Interviewer: The target is a DUF5666 domain-containing protein from Bacteria candidate phyla, possibly just one domain of it: MTNTDKWEKVEMAPTWDFEESSEMIGTFIITEDKVGPNESKMHTFDVEGSIFGVWGNTVLDDRLKQVQPGDKAKIVYVGLEKSEKSGREYKNFEVYRSKKIGKSDES

The starting binder is a nanobody: QVQLQESGGGLVQPGGSLRLSCAASGFTSSLYIFGWFRQAPGKEREFVAASVTISGSTNYADSVKGRFTISTDNAKNTVYLQMNSLNSGDTAVYYCAARRLLWGRLSDENGYDYWGQGTQVTVSS

Backbone model:
């Protein structure tokens, strides 16, 4: 049986499951602000031809400031940590950007 | 309102090159992804290439990687497909398509909401 239909539930865009895979490598597309109770950002990536979202938090949003649309980036979930100021748990991440060597190619 | 119109198809010899154009109009957002698909006679329509407009990132089917290049000219609202090293397997009707920036596989034609009428490319010796 071959079912090649794409089925999409009418809801929010799927996000990368860092519990299933702690490392995501993809090309950064855009950050969108979410108007919701939490005002969280959504960072959207192209992962080998599939579009995934990554929910932001204070740490991840800050680290992604150095990543421009079109950059290849790696996001690694390193674990839950506790804020010394608020006592709340937050997800901590490391972000790496693919370094280009030399000058850019012609446009 | 939203319209896509392909042009630039034709007859070309094996090893030759051809550049397809897709004029896009009626789009009010930069959050669209543009793609090229093709359909040979008797075959299902297949993915060729996609370009995410806002980031400039591109994706290609394995069968065209290294030979075809998708690009955009934002000033002219035009999407291009440069096709080099053409062979008979590239003979098809080529369609320009557009989708919103939503989750999913860029190669899935069901994700594309807007389609052009198609332009014929024929590669024959």
């Amino acid at each position: 049986m071959t079912n090649t239909d794409k089925w999409e539930k009418v809801e929010m865009a799927p996000t990368w499951d860092f519990e299933e895979s702690s490392e995501m490598i993809g090309t950064f597309i855009i950050t969108e602000d979410k108007v919701g109770p939490n005002e969280s950002k959504m960072h959207t990536f192209d992962v080998e031809g599939s579009i995934f979202g990554v929910w932001g938090n204070t740490v991840l949003d800050d680290r992604l400031k150095q990543v421009q649309p079109g950059d290849k980036a790696k996001i690694v979930y390193v674990g839950l940590e506790k804020s010394e100021k608020s006592g709340r748990e937050y997800k901590n991440f490391e972000v790496y950007r693919s370094k280009k060597i030399g000058k850019s190619d012609e446009s | 309102q939203v319209q896509l119109q392909e042009s630039g198809g034709g007859l070309v010899q094996p090893g030759g090159s051809l550049r397809l154009s897709c004029a896009a109009s009626g789009f009010t957002s930069s959050l669209y992804i543009f793609g090229w698909f093709r359909q040979a006679p008797g075959k299902e329509r297949e993915f060729v290439a996609a370009s995410v407009t806002i980031s400039g990132s591109t994706n290609y089917a394995d069968s065209v990687k290294g030979r075809f290049t998708i690009s955009t000219d934002n000033a002219k609202n035009t999407v291009y497909l440069q096709m080099n090293s053409l062979n008979s397997g590239d003979t098809a009707v080529y369609y320009c398509a557009a989708r919103r920036l939503l989750w999913g596989r860029l190669s899935d034609e069901n994700g594309y909401d807007y389609w052009g009428q198609g332009t014929q490319v024929t590669v024959s010796s």

Where do they meet?

Designer: Mostly along the target's strands. The binder's CDR2 loop lies over target Thr27, Ile29 and Ile30 and reaches Asp46, while CDR3 pairs with the backbone of target Gly49 and Ile51 and covers Ala13 and Pro14. Numbering is sequential along each chain, without an antibody scheme. However plausible they sound, all the structures and binding effects here are computed, not measured.

Interviewer: What does Ser57→Asn do in the binder's CDR2?

Designer: It comes out ahead in the prediction and becomes the incumbent, the design that further substitutions build on. Both side chains rest against target Thr27, but asparagine adds a hydrogen bond to target Asp46. Its longer reach probably brings a donor to that carboxylate.

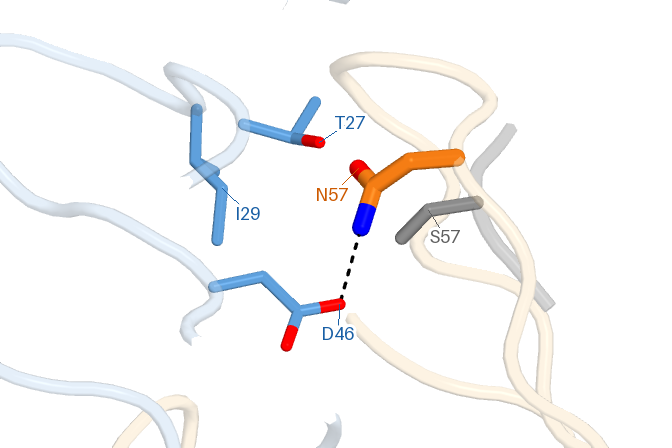
Ser57→Asn near target Thr27, Ile29 and Asp46, with the old side chain gray, the new one orange and target residues blue. Dashes in these pictures mark polar contacts in a single prediction; the text follows the consensus of the predictions, so the two can differ.

Interviewer: And Tyr112→Val, in CDR3?

Designer: That is predicted to be very damaging, so tyrosine stays. It has no lasting contact with the target, yet the mutant cannot be placed reliably. The contacts don't explain this; perhaps the ring supports the loop's shape.

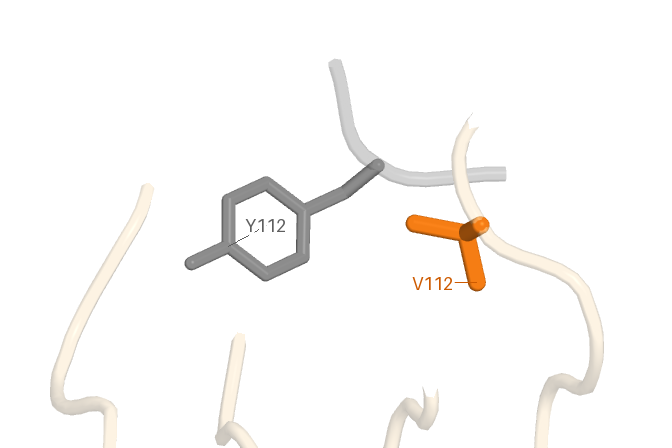
Tyr112→Val, with no target residue close enough to draw.

Interviewer: How about Ser55→Phe and Asn59→His in CDR2, with Leu106→Thr in CDR3?

Designer: This mutant falls behind in the prediction and is dropped. Phenylalanine extends to target Gly70, while histidine and threonine preserve their predecessors' hydrogen bonds. However, binder Val52 and Ile54 lose their packing against target Ile29 and Ile30, which may outweigh the gains.

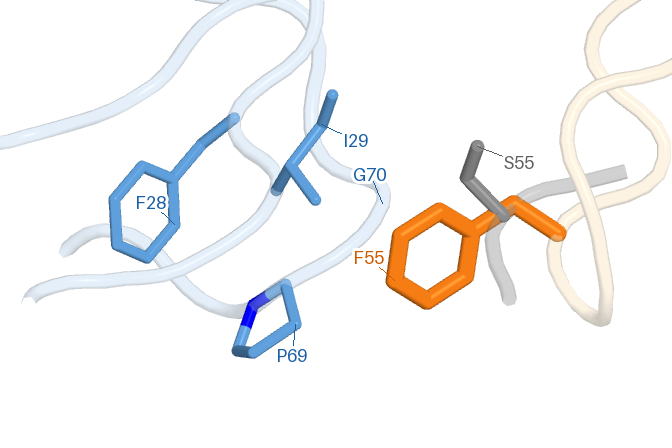
Ser55→Phe near target Phe28, Ile29, Pro69 and Gly70, with the old binder laid onto the new pose.

Interviewer: What of Leu31→Arg in CDR1, Ser55→Ala, and Trp103→Arg in CDR3?

Designer: Together they are predicted to be advantageous, and all three are kept. Binder Arg31 forms a salt bridge with target Glu32, where leucine had no steady partner. Alanine retains serine's packing against target Ile29 and Pro69. Binder Arg103 covers target Ala13 and Pro14, as tryptophan did, and adds Ile51 and Phe52. Binder Asn59 loses its hydrogen bond to target Asp46. No one substitution can take the credit.

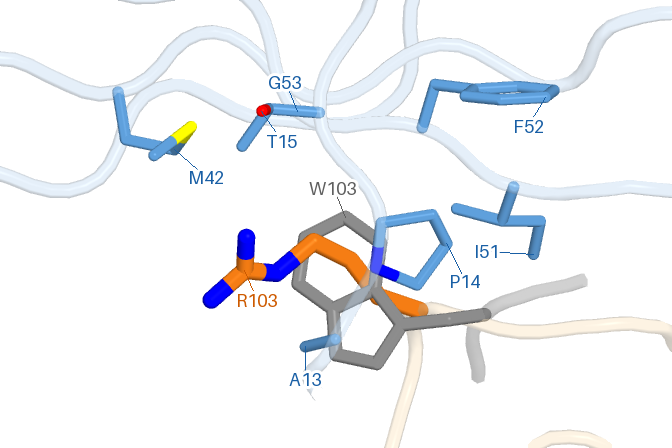
Trp103→Arg among target Ala13, Pro14, Ile51 and Phe52.

Interviewer: Suppose CDR3 takes Arg103→Asp and Gly104→Thr.

Designer: It is far less likely to bind, by the model, and the incumbent stands. Arginine's packing and glycine's backbone hydrogen bond to target Ile51 give way to an uncertain pose. A short, negative aspartate plausibly suits this partly hydrophobic, acidic surface poorly, though threonine may contribute.

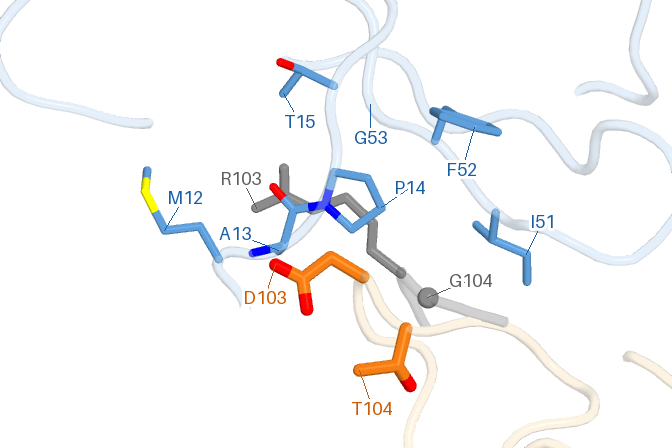
Arg103→Asp and Gly104→Thr laid onto the earlier pose, near target Ala13, Pro14 and Ile51.

Interviewer: What happens with Asn59→Lys, Leu106→Phe and Asn110→Glu?

Designer: They come out far behind in the prediction and are discarded. No dependable pose emerges. In the incumbent, Asn59 and Leu106 lie against target Gly49, and CDR3's Asn110 hydrogen-bonds to target Glu8. A glutamate there could be repelled, but its effect isn't isolated.

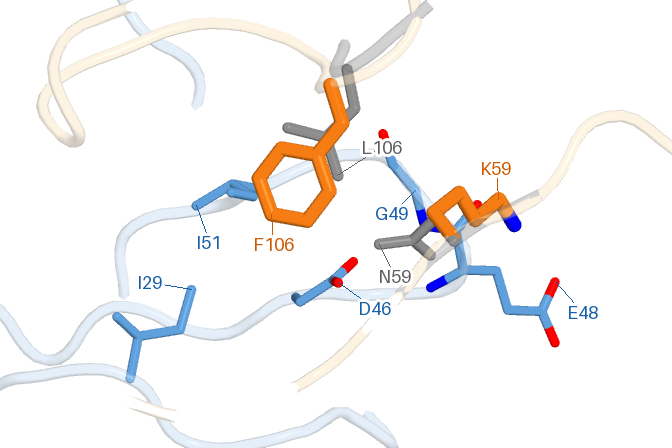
Leu106→Phe and Asn59→Lys laid onto the earlier pose, near target Asp46, Glu48, Gly49 and Ile51.

Interviewer: And Ala55→Leu with Asn110→Met?

Designer: The pair is predicted to be severely damaging, so neither is retained. The binder's placement becomes uncertain. Leucine might crowd target Ile29 and Pro69, although the larger phenylalanine found room earlier. Methionine lacks the amide that asparagine offers target Glu8.

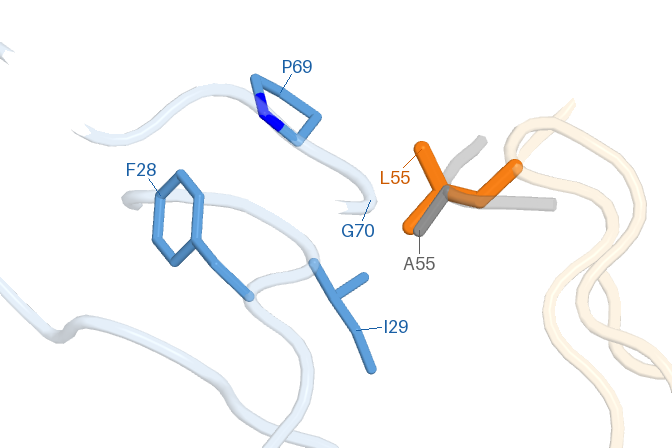
Ala55→Leu beside target Phe28, Ile29, Pro69 and Gly70.

Interviewer: How do Arg31→Glu and Ile33→Leu in CDR1 fare alongside Arg103→Ser?

Designer: By the model, this mutant is less likely to bind, and the incumbent remains. The salt bridge to target Glu32 disappears, as expected on reversing the charge. Serine keeps target Ala13 and Pro14 but falls short of Ile51 and Phe52. Either residue at binder position 33 only grazes target Ile51. The pose shifts, and hydrogen bonds regained by binder Asn59 apparently don't compensate.

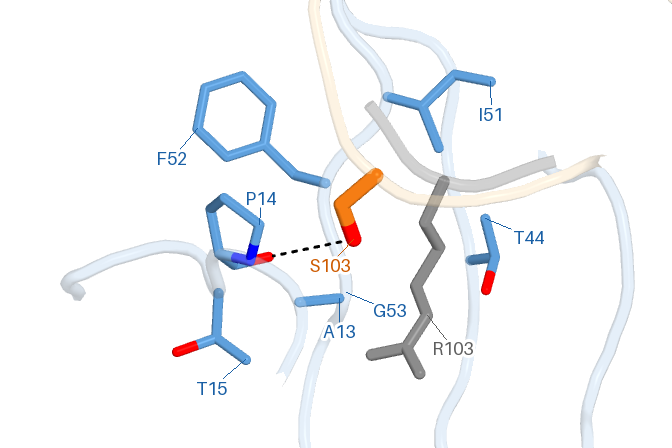
Arg103→Ser near target Ala13, Pro14, Ile51 and Phe52.

Interviewer: What about Arg31→Phe, with Gly56→Lys and Asn59→Arg in CDR2?

Designer: The prediction puts it far behind, so it is set aside. Binder Arg59 gains a salt bridge with target Asp46, but phenylalanine trades the bridge to target Glu32 for packing against Ile30, which binder Ile54 no longer touches. Lysine, like glycine, finds no steady partner. A new salt bridge need not make up for losses elsewhere.

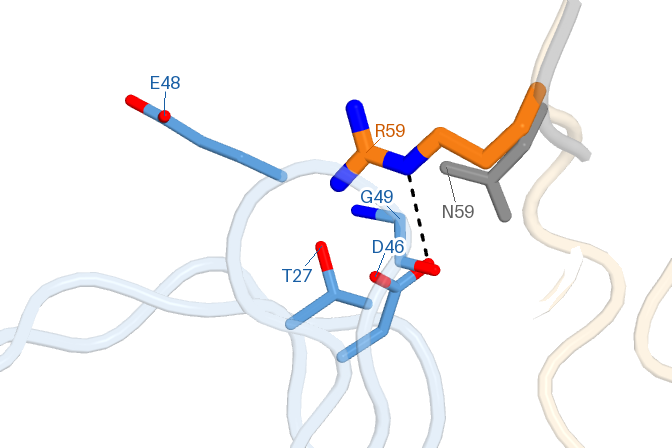
Asn59→Arg near target Thr27, Asp46, Glu48 and Gly49.

Interviewer: Take Val52→Ile and Thr53→Val in CDR2, plus Leu106→Tyr.

Designer: That mutant is more likely to bind, by the model, and is the new incumbent. Isoleucine, one carbon larger, keeps target Ile29 and adds Asp46 and Ile51. Tyrosine preserves leucine's packing and backbone bond to target Gly49, and also hydrogen-bonds to target Asp46. Binder position 53 stays out of steady contact. Fuller packing and the added hydroxyl are both plausible contributors.

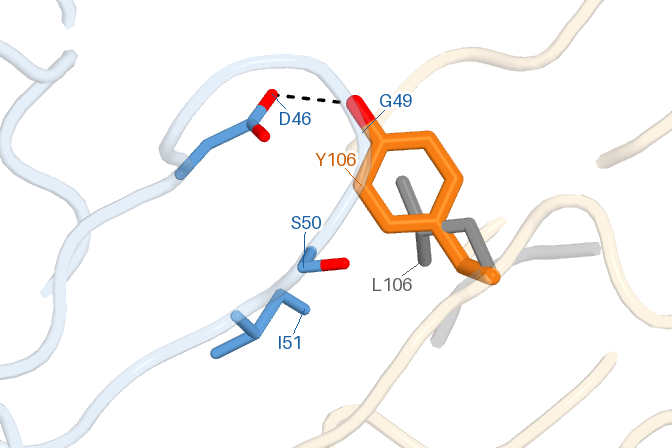
Leu106→Tyr beside target Asp46, Gly49, Ser50 and Ile51.

Interviewer: Within CDR3, what follows from Leu101→Phe, Gly104→Leu and Ser107→Ala?

Designer: They are predicted to be highly damaging and aren't kept. The model finds no convincing arrangement. In the incumbent, Leu101 rests on target Ile29 and Gly104 pairs with target Ile51, while Ser107 has no steady contact. Added bulk may hinder that close approach.

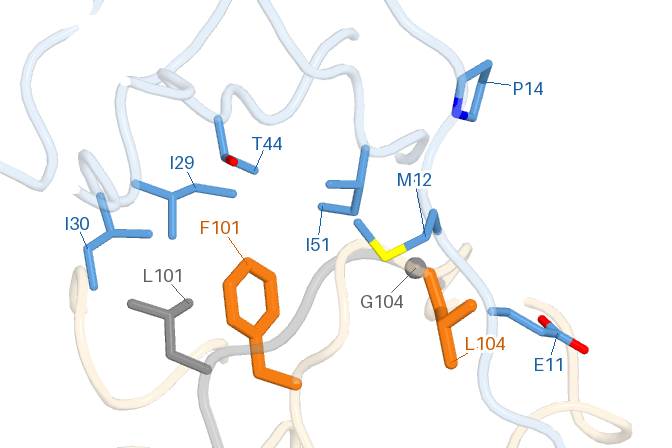
Leu101→Phe and Gly104→Leu near target Pro14, Ile29, Ile30 and Ile51.

Interviewer: And Ala55→Tyr, Asn57→Arg and Arg103→Gln?

Designer: This combination lands far behind in the prediction, leaving the incumbent in place. It alters three contact points: alanine against target Ile29 and Pro69, asparagine at target Asp46, and arginine across target Pro14 and Phe52. Without a trustworthy pose, the contacts can't say which matters most.

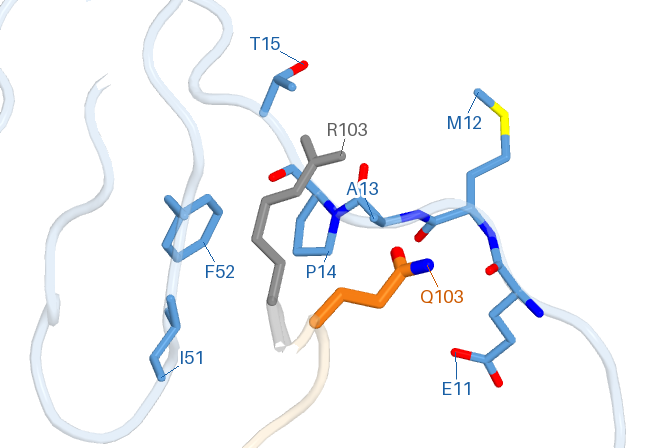
Arg103→Gln laid onto the earlier pose, near target Ala13, Pro14, Ile51 and Phe52.

Interviewer: What do Asn59→Met, Leu101→Asn and Tyr106→Asp do?

Designer: They make binding much less likely, by the model, and are rejected. The pose is unresolved. Binder Asn59 only brushed the target, so suspicion falls on the others: asparagine puts a polar group by target Ile29, and aspartate removes a ring while bringing negative charge toward target Asp46.

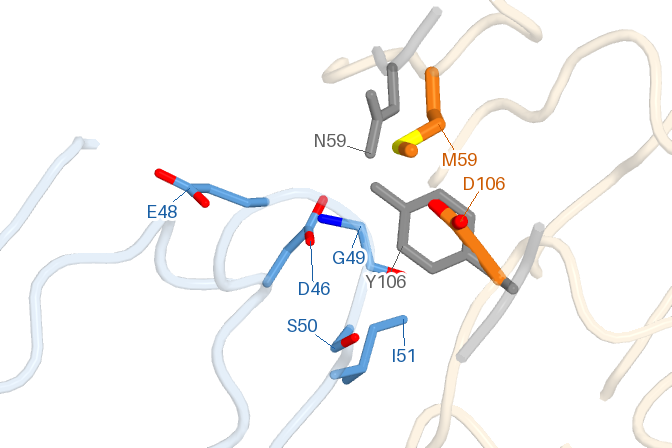
Tyr106→Asp and Asn59→Met near target Asp46, Glu48, Gly49 and Ile51.

Interviewer: How about Arg99→Gln and Leu102→Arg, both in CDR3?

Designer: The pair is predicted to be advantageous and joins the incumbent. Their own contacts don't explain why: position 99 has no steady partner, and position 102 only skims target Ile51, before and after. An indirect effect on the loop is possible, since neighbouring Arg103 touches more of the target in this mutant.

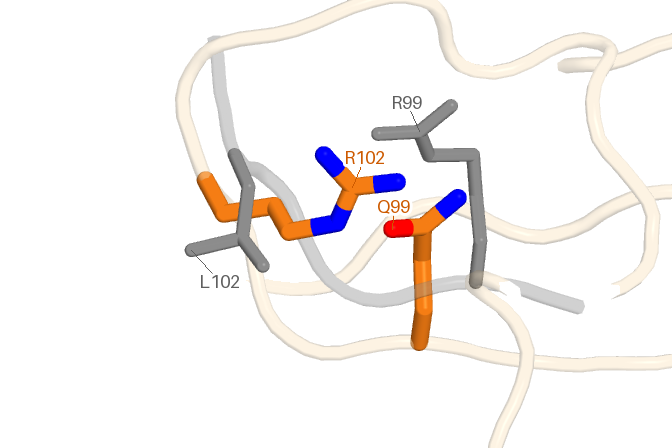
Leu102→Arg and Arg99→Gln, with no target residue near enough to show.

Interviewer: What is the result of Arg31→Asn, Ile52→Val and Arg103→Pro?

Designer: It comes out behind in the prediction, so nothing carries forward. Asparagine gives up the salt bridge to target Glu32, and valine retains only target Ile29. Proline still meets target Ala13 and Pro14 but lacks arginine's hydrogen bonds and wider packing. New hydrophobic contacts elsewhere seem insufficient to offset three shorter side chains.

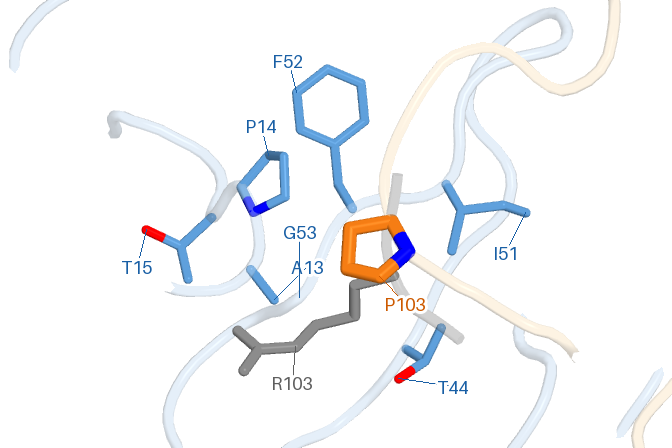
Arg103→Pro near target Ala13, Pro14, Thr15, Ile51 and Phe52.

Interviewer: And Arg103→Tyr, Gly104→Thr and Asp108→His in CDR3?

Designer: They are predicted to be damaging, and the incumbent holds. Tyrosine packs broadly and hydrogen-bonds to target Thr44, but arginine's bonds to target Ala13, Pro14 and Thr15 are gone, and binder Ile52 loses target Ile51. Threonine keeps the backbone bond to target Ile51, so that bond doesn't require glycine. Histidine removes a negative charge near target Glu8, apparently too little compensation.

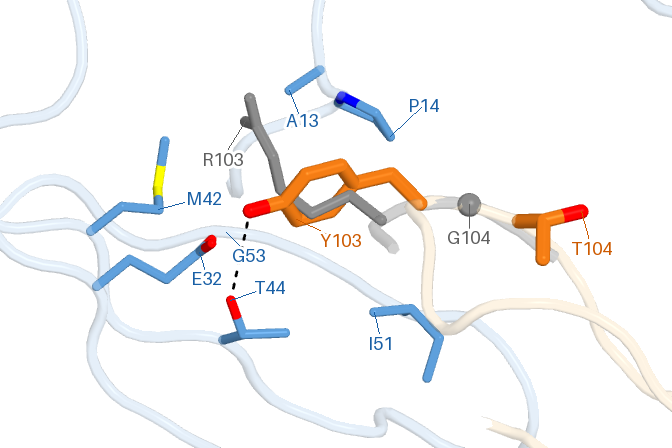
Arg103→Tyr and Gly104→Thr near target Ala13, Pro14, Thr44 and Ile51.

Interviewer: Which design is best overall?

Designer: The one carrying Leu31→Arg, Val52→Ile, Thr53→Val, Ser55→Ala, Ser57→Asn, Arg99→Gln, Leu102→Arg, Trp103→Arg and Leu106→Tyr. It comes out far ahead of the start in the prediction, with a confidently modelled interface: QVQLQESGGGLVQPGGSLRLSCAASGFTSSRYIFGWFRQAPGKEREFVAASIVIAGNTNYADSVKGRFTISTDNAKNTVYLQMNSLNSGDTAVYYCAAQRLRRGRYSDENGYDYWGQGTQVTVSS

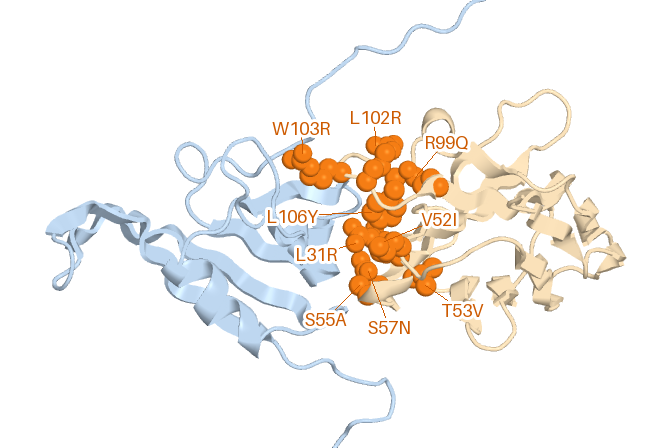
The final complex, with the target pale blue, the binder pale orange and side chains that differ from the start as orange spheres.

Interviewer: So what does this target want from a binder?

Designer: The predictions favor hydrophobic cover for target Ile29, Ile30 and Ile51, supplied by binder Ile52, Ile54, Leu101 and a small Ala55. They favor partners for the nearby acids: binder Arg31 for target Glu32, and the donors Asn57 and Tyr106 for target Asp46. Binder positions 104 and 106 pair with the target's backbone, and position 103 does best with arginine, which both packs and donates hydrogen bonds.

They disfavor acidic residues at binder positions 31, 103, 106 and 110, extra bulk at 55 and 104, and valine in place of Tyr112, despite its lack of steady contact. Only the substitutions at 57 and 112 appear alone, so the other preferences are inferred from combinations.